User: How does a nanobody get hold of a surface where greasy side chains sit among charged ones? The site is on an N-acetyltransferase from a Candidatus Bathyarchaeota archaeon.

Target sequence: MCRMITPLAGEVVIKYAEPENLPSIIEINRSELPENYPPSFFMDLLERFPNYFLVAVLAQTGEVVGYVMCRIEVGFPSEGGFSVVRKGHIVSLAVKKQFHGRGVGAILMKSVLDEMIRNSIDESFLEVRISNENAIRLYRKLGYEVVREIPHYYLDGTSGLLMVKKLR

Starting nanobody: QVQLQESGGGLVQAGGSLRLSCAASGSDFIMEVMGWYRQAPGKQRELVAHSSSYGETKYADSVKGRFTISRDNAKNTVYLQMNSLKPEDTAVYYCNAYDLDEDNLAVEYWGQGTQVTVSS

A model of the two together, with the target as the first chain:
Amino acid sequence: MCRMITPLAGEVVIKYAEPENLPSIIEINRSELPENYPPSFFMDLLERFPNYFLVAVLAQTGEVVGYVMCRIEVGFPSEGGFSVVRKGHIVSLAVKKQFHGRGVGAILMKSVLDEMIRNSIDESFLEVRISNENAIRLYRKLGYEVVREIPHYYLDGTSGLLMVKKLR
Amino acid sequence: QVQLQESGGGLVQAGGSLRLSCAASGSDFIMEVMGWYRQAPGKQRELVAHSSSYGETKYADSVKGRFTISRDNAKNTVYLQMNSLKPEDTAVYYCNAYDLDEDNLAVEYWGQGTQVTVSS
Repeated sequence: MCRMITPLAGEVVIKYAEPENLPSIIEINRSELPENYPPSFFMDLLERFPNYFLVAVLAQTGEVVGYVMCRIEVGFPSEGGFSVVRKGHIVSLAVKKQFHGRGVGAILMKSVLDEMIRNSIDESFLEVRISNENAIRLYRKLGYEVVREIPHYYLDGTSGLLMVKKLR
Repeated sequence: QVQLQESGGGLVQAGGSLRLSCAASGSDFIMEVMGWYRQAPGKQRELVAHSSSYGETKYADSVKGRFTISRDNAKNTVYLQMNSLKPEDTAVYYCNAYDLDEDNLAVEYWGQGTQVTVSS
């Protein structure tokens, strides 16, 4: 069952990912991001966290042009303290290059953040390469703030930024 | 039904060491957070240490540098290595764990506790 979450004007709609989407999602991941996951990891997230795995598709053709996938975690508030909170971890976000600059990434993120808010998730967090200025700018516009640098976080030695958005 | 089983408590002289273990049984999934609280007589239960399945740890200020939490996710087990023990560490130590239910809500579990007594 396809559920349309947030239609874009004209061309792109947001839906929950389904198993039939996985080949396209994996192709986008491998073509657009250096962090590549085995197919079983995508399937695990789809099975465990289906409401937090979204695709952007062209309304007329059904072509998948972007995705966001997340997991829900239990941990501690990123700003400190000992309370236990539920966190929405943005594991991966990618949009086909020919669709960059059209707001697809933003609406994928807004849609999954809306899902987290509906389910009373306390905060969302992500890691991003310090060199990825476009992604950092997007996340700041969405209300994420840098909490700390993670030295040498990525396999190539690049540092990451931990960014957090409080949802409650 | 998830159950937490503590072991490793006992009597030790000040300056000594103990290692606590807590195994979670009754779940096919790794606990999201496992850790330790303690309660001395007449005091409120306080956090000692927590460890997430994703590698994040938290320690109470009173135990930093002396206690080390670690996990074996394959065994769903958390350990607390307690070094340089002091009489004020005397308490019942409780294993605590959190998991997610099928609606991704946090579920909390507690063990029955193990006594740690540190003599002068």

Reply: It has to cover nonpolar groups on the target's strands and loops without stranding nearby charges away from water. All structures and outcomes here are computed, with no experiment behind them. Numbering runs sequentially along each chain, without an antibody scheme.

User: The binder's Leu100, in CDR3, rests against the target's Ile72 and Val74. Any binding benefit from Leu100→Val?

Reply: None; it is a large predicted liability. The mutant has no reliable docked arrangement. Valine is shorter and branches nearer the backbone, so it probably cannot fill leucine's place.

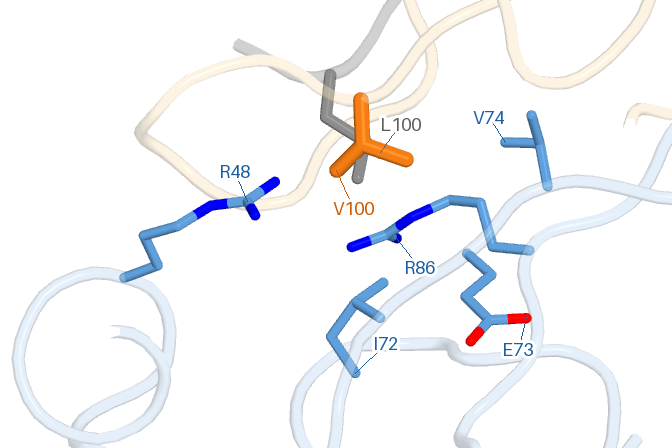
Leu100→Val near the target's Ile72 and Val74, with the old side chain gray, the new one orange and target residues blue. Each close-up shows one of several predicted models, with close polar atoms joined by dashes; the discussion ignores those that don't recur across predictions.

User: At that same contact, is Leu100→Pro predicted to strengthen or weaken binding?

Reply: To weaken it greatly, again with no trustworthy placement. Proline also lacks leucine's reach, and its ring may distort the loop.

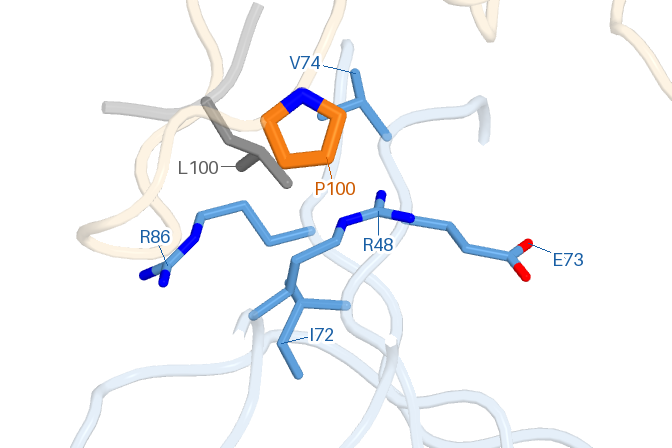
Leu100→Pro with the target's Ile72, Glu73 and Val74.

User: The binder's Glu32, in CDR1, touches the target's Val74 and hydrogen-bonds to its backbone. Would Glu32→Met strengthen the grip?

Reply: Yes, predicted binding strengthens, and this becomes the current lead. Met32 holds no lasting contact, but the binder's Met31 and Leu100 now meet the target's Glu73, and its Tyr54 reaches Phe125. Removing a negative charge near Glu73 may let the loops settle closer.

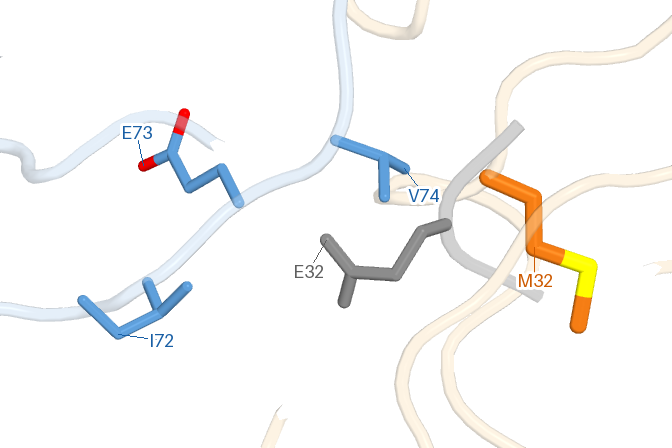
Glu32→Met with the target's Ile72, Glu73 and Val74.

User: The binder's Asp28 forms a salt bridge with the target's Arg48, and its Glu56 lies against Phe76. If the current lead acquires Asp28→Asn and Glu56→Ile, which way would binding move?

Reply: Sharply downward, most likely. Neither new residue keeps a stable contact. Losing either the charge pair or the contact with the ring could be responsible, and this mutant cannot separate them.

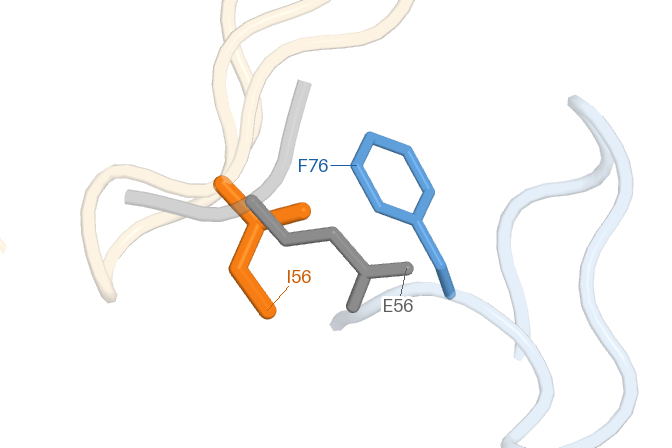
Glu56→Ile beside the target's Phe76.

User: The binder's Ser52, in CDR2, also touches the target's Phe76. Ser52→Asp: keep or toss?

Reply: Keep; modelled binding improves, making this the current lead. Asp52 still meets Phe76, while the binder's Asn104 and the backbone of its Asp101 gain hydrogen bonds to the target's Arg48. Aspartate is no obvious partner for an aromatic ring, so the benefit may be indirect.

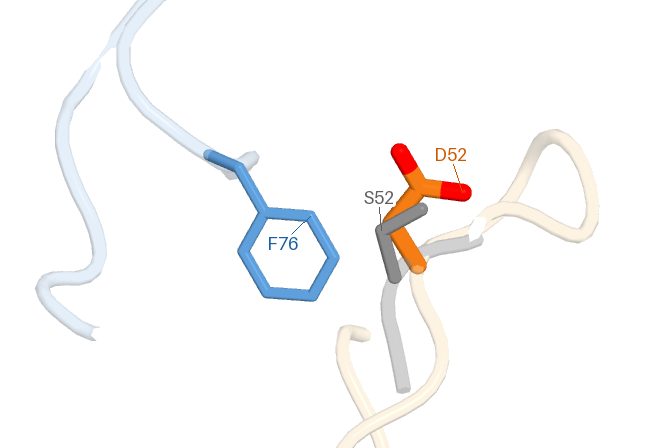
Ser52→Asp beside the target's Phe76.

User: Given that backbone bond from the binder's Asp101 to the target's Arg48, any benefit from Asp101→Glu?

Reply: None; predicted binding falls steeply. Glu101 loses touch with the target, and the binder's Asn104 releases Arg48, although its Asp28 pairs with that arginine and its Ala106 meets Arg86. The charge is unchanged, so aspartate's shorter shape may help organize CDR3.

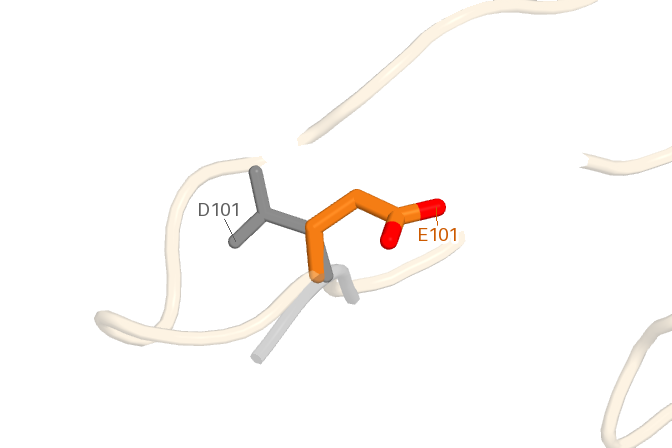
Asp101→Glu, with no target residue near enough to draw.

User: Is Asp101→Ile, at the same backbone contact, predicted to strengthen or weaken binding?

Reply: To weaken it severely, leaving no dependable model of the complex. Both a longer acid and a branched hydrocarbon fare badly, consistent with the loop needing a short polar side chain here.

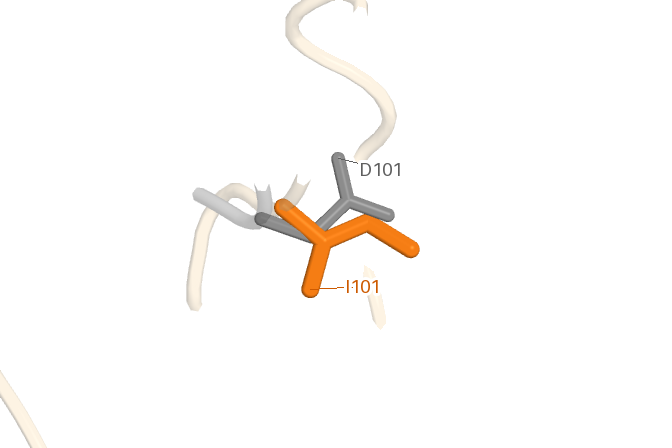
Asp101→Ile, with no target residue within drawing range.

User: The binder's Asn104 touches the target's Phe49 and Ile72, hydrogen-bonds to Arg48, and bonds through its backbone to Arg86. Would Asn104→Tyr tighten the hold?

Reply: No, the predicted hold is much weaker. Tyr104 keeps the Phe49, Ile72 and Arg86 contacts, adds the target's Tyr52 and bonds to Arg48's backbone. The binder's Asp101 loses Arg48 while its Asp28 gains it. The ring may displace the loop, though these contacts hardly explain so large a loss.

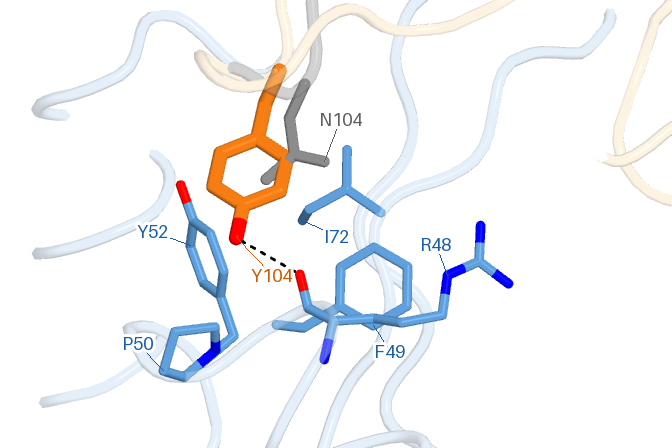
Asn104→Tyr among the target's Arg48, Phe49, Tyr52 and Ile72.

User: Back to the binder's Asp52, against the target's Phe76. Where would Asp52→Tyr send binding?

Reply: Far downward, most likely, and no convincing docking emerges. Stacking two rings sounds attractive, but a position that accepts serine and aspartate probably lacks room for tyrosine.

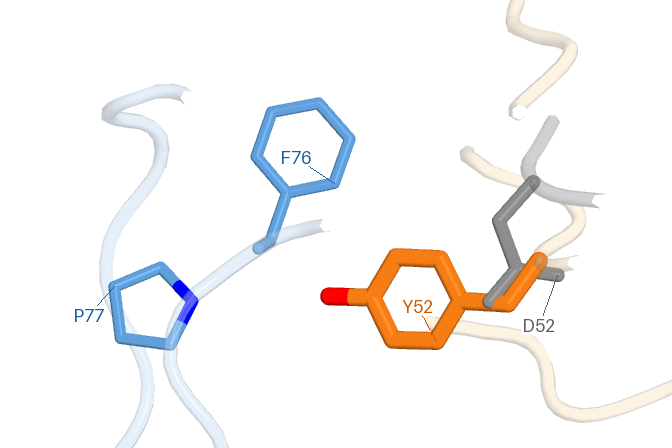
Asp52→Tyr with the target's Phe76 and Pro77.

User: The binder's Tyr54 lies against the target's Glu73 and Phe125, and hydrogen-bonds to Glu73 and His89. Tyr54→Ala: keep or toss?

Reply: Toss; computed binding worsens. Ala54 makes no persistent contact. Tyrosine likely suits this mixed patch because it offers both a broad ring and a hydroxyl.

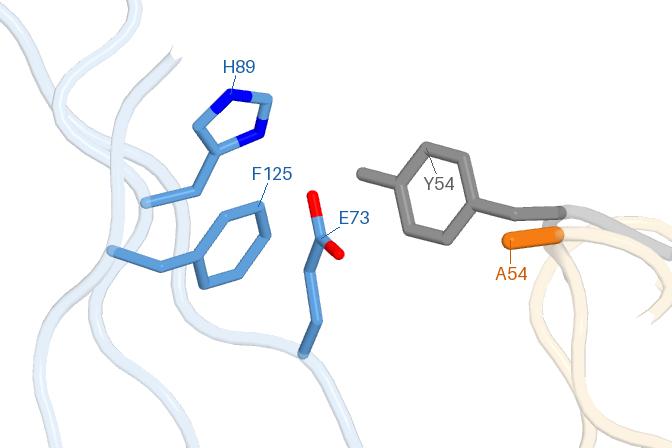
Tyr54→Ala facing the target's Glu73, His89 and Phe125.

User: The binder's Leu105 only grazes the target's Arg86. Does binding benefit from Leu105→Asp?

Reply: No predicted benefit, no harm, so the current lead stands. Asp105 does form a salt bridge with Arg86, but the attraction may merely repay the cost of pulling both charges from water.

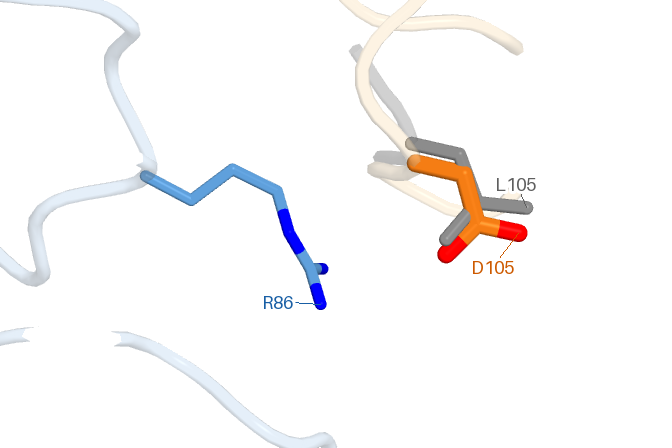
Leu105→Asp beside the target's Arg86.

User: Next to Leu105, the binder's Ala106 brushes the target's Val74 and Arg86. Are Leu105→Ile and Ala106→Asp together predicted to strengthen or weaken binding?

Reply: To weaken it greatly. Ile105 still just skims Arg86, Asp106 leans on it without a salt bridge, and the binder's His50 gains a bond to the backbone of the target's Phe82. An unpaired charge near Val74 could be costly, but isoleucine may share the blame.

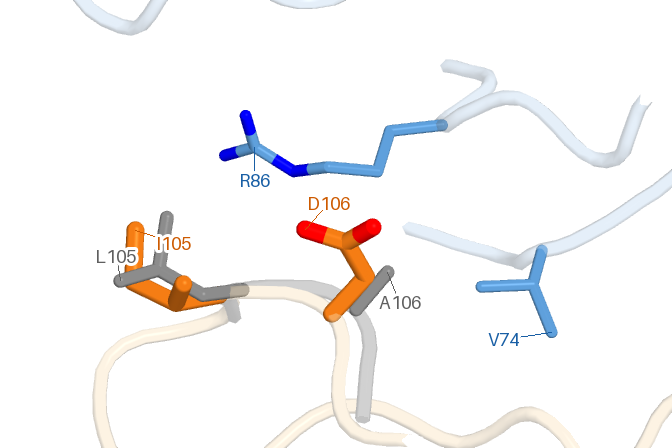
Leu105→Ile and Ala106→Asp with the target's Val74 and Arg86.

User: Would Ala106→Glu alone, from that same light contact, strengthen the grip?

Reply: No, the modelled grip weakens. Glu106 only brushes the target's Val84 and Arg86, again without a salt bridge. This suggests that an acid is poorly suited to the valines here, despite the neighbouring arginine.

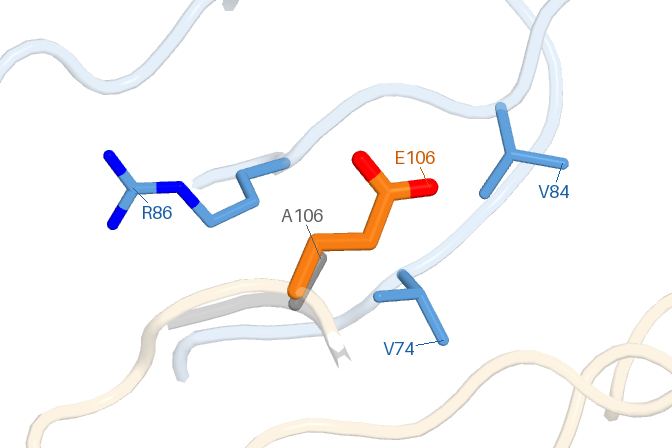
Ala106→Glu with the target's Val74, Val84 and Arg86.

User: The binder's Met31 lies along the target's Arg71 and Glu73. Which way would binding go with Met31→Leu?

Reply: Downward, most likely. Leu31 gives up both contacts and makes only glancing contact with the target's Val74. Methionine's flexible, unbranched chain probably follows those long side chains better.

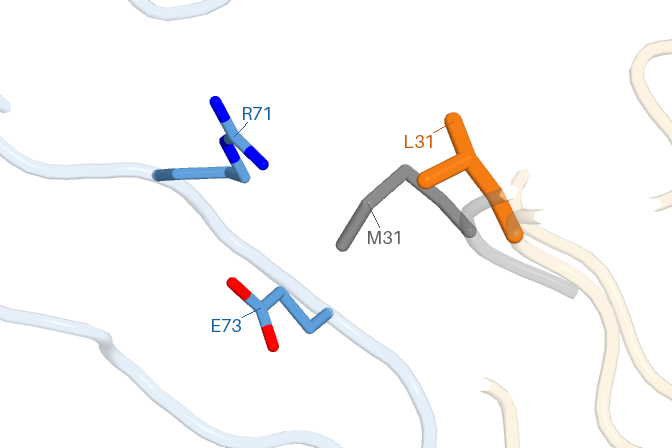
Met31→Leu with the target's Arg71 and Glu73.

User: The binder's Ser51 is in faint contact with the target's Phe76. Keep or toss Ser51→Thr?

Reply: Keep; predicted binding improves, and this is now the current lead. Thr51 is just as marginal a contact. The binder's Ala106 settles against the target's Arg86, while its Asp101 and Asn104 lose their bonds to Arg48, which therefore look dispensable. The contacts leave the gain unexplained; threonine might steady the strand entering CDR2.

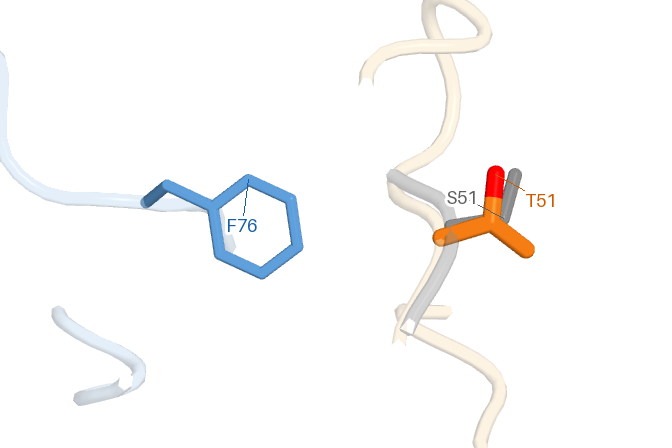
Ser51→Thr near the target's Phe76.

User: The binder's Tyr98, in CDR3, covers the target's Val84. Any benefit from Tyr98→Gly?

Reply: None; it is a major predicted liability. Gly98 scarcely reaches the target's Val74. The binder's Glu56 and Lys58 leave Phe76, and Lys58 also leaves Phe82. New contacts from the binder's Val33, Glu56 and Asn104, to Gly75, Arg148 and Arg48 respectively, do not compensate. Removing the ring apparently lets the interface shift.

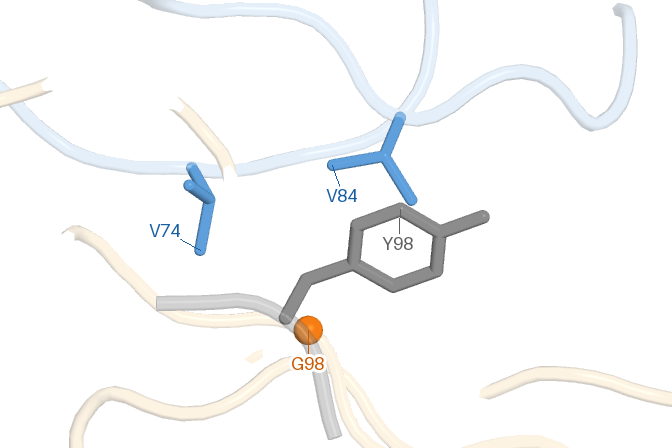
Tyr98→Gly with the target's Val74 and Val84.

User: The binder's Ala106 now rests on the target's Arg86, and its Glu108 has no regular partner. Are Ala106→Met and Glu108→Gln predicted to strengthen or weaken binding?

Reply: To strengthen it, so both join the current lead. Met106 spreads across the target's Val74, Val84 and Val85, Gln108 stays unengaged, and the binder's Asn104 leaves Ile72. Burying the valines is a plausible reason, and fits the poor showing of acids at 106, but the charge removed at 108 could also contribute.

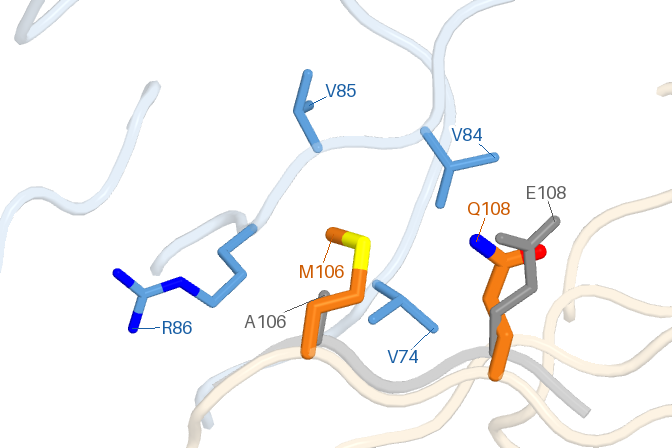
Ala106→Met and Glu108→Gln, with the target's Val74, Val84, Val85 and Arg86.

User: The binder's Leu100 now touches the target's Ile72, Glu73, Val74 and Arg86. Would Leu100→Tyr strengthen the grip?

Reply: No, it is predicted to weaken it greatly. Tyr100 keeps Ile72 and reaches Phe49 but abandons the rest. The binder's Asn104 loses Phe49, while its Met106 picks up Arg86. Taken with valine and proline, this suggests a space closely fitted to leucine.

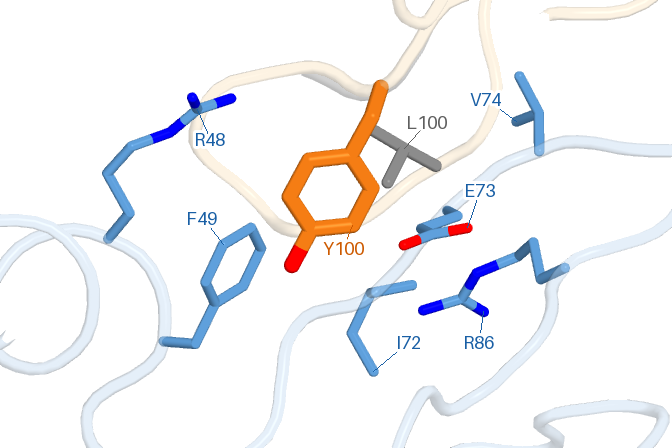
Leu100→Tyr with the target's Phe49, Ile72, Glu73, Val74 and Arg86.

User: Which design comes out best overall?

Reply: The one carrying Glu32→Met, Ser51→Thr, Ser52→Asp, Ala106→Met and Glu108→Gln. Its predicted binding is far better than the starting nanobody's, and its interface is modelled with confidence.

Final sequence: QVQLQESGGGLVQAGGSLRLSCAASGSDFIMMVMGWYRQAPGKQRELVAHTDSYGETKYADSVKGRFTISRDNAKNTVYLQMNSLKPEDTAVYYCNAYDLDEDNLMVQYWGQGTQVTVSS

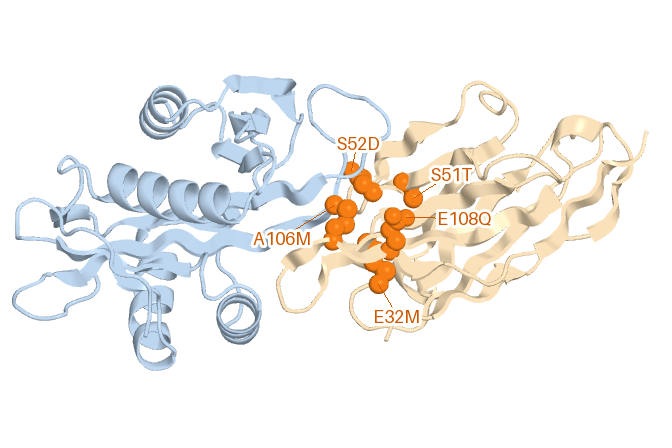
The whole final complex, with the target pale blue, the binder pale orange and side chains that differ from the start as orange spheres.

User: So what does this target want from a binder?

Reply: The predictions favor close nonpolar cover of the target's Ile72, Val74, Val84 and Val85. The binder supplies it with leucine at 100, tyrosine at 98, valine at 33 and methionine at 106, though that methionine is only seen alongside Gln108. The target's Phe76 and Phe82 form a second patch, met by the binder's Leu47, His50, Asp52, Glu56 and Lys58, with a small residue preferred at 52 and threonine over serine at 51.

Around the target's Glu73, the predictions favor a flexible methionine at binder position 31, a tyrosine at 54 that can both cover and hydrogen-bond, and methionine over glutamate at 32. In CDR3 they favor the short polar Asp101 and Asn104, the latter bonding through its backbone to the target's Arg86.

They argue against acids at 106, tyrosine at 52, 100 or 104, shortening Leu100, and stripping the rings from 54 or 98. An added salt bridge or extra contacts need not improve predicted binding; fit appears to matter more.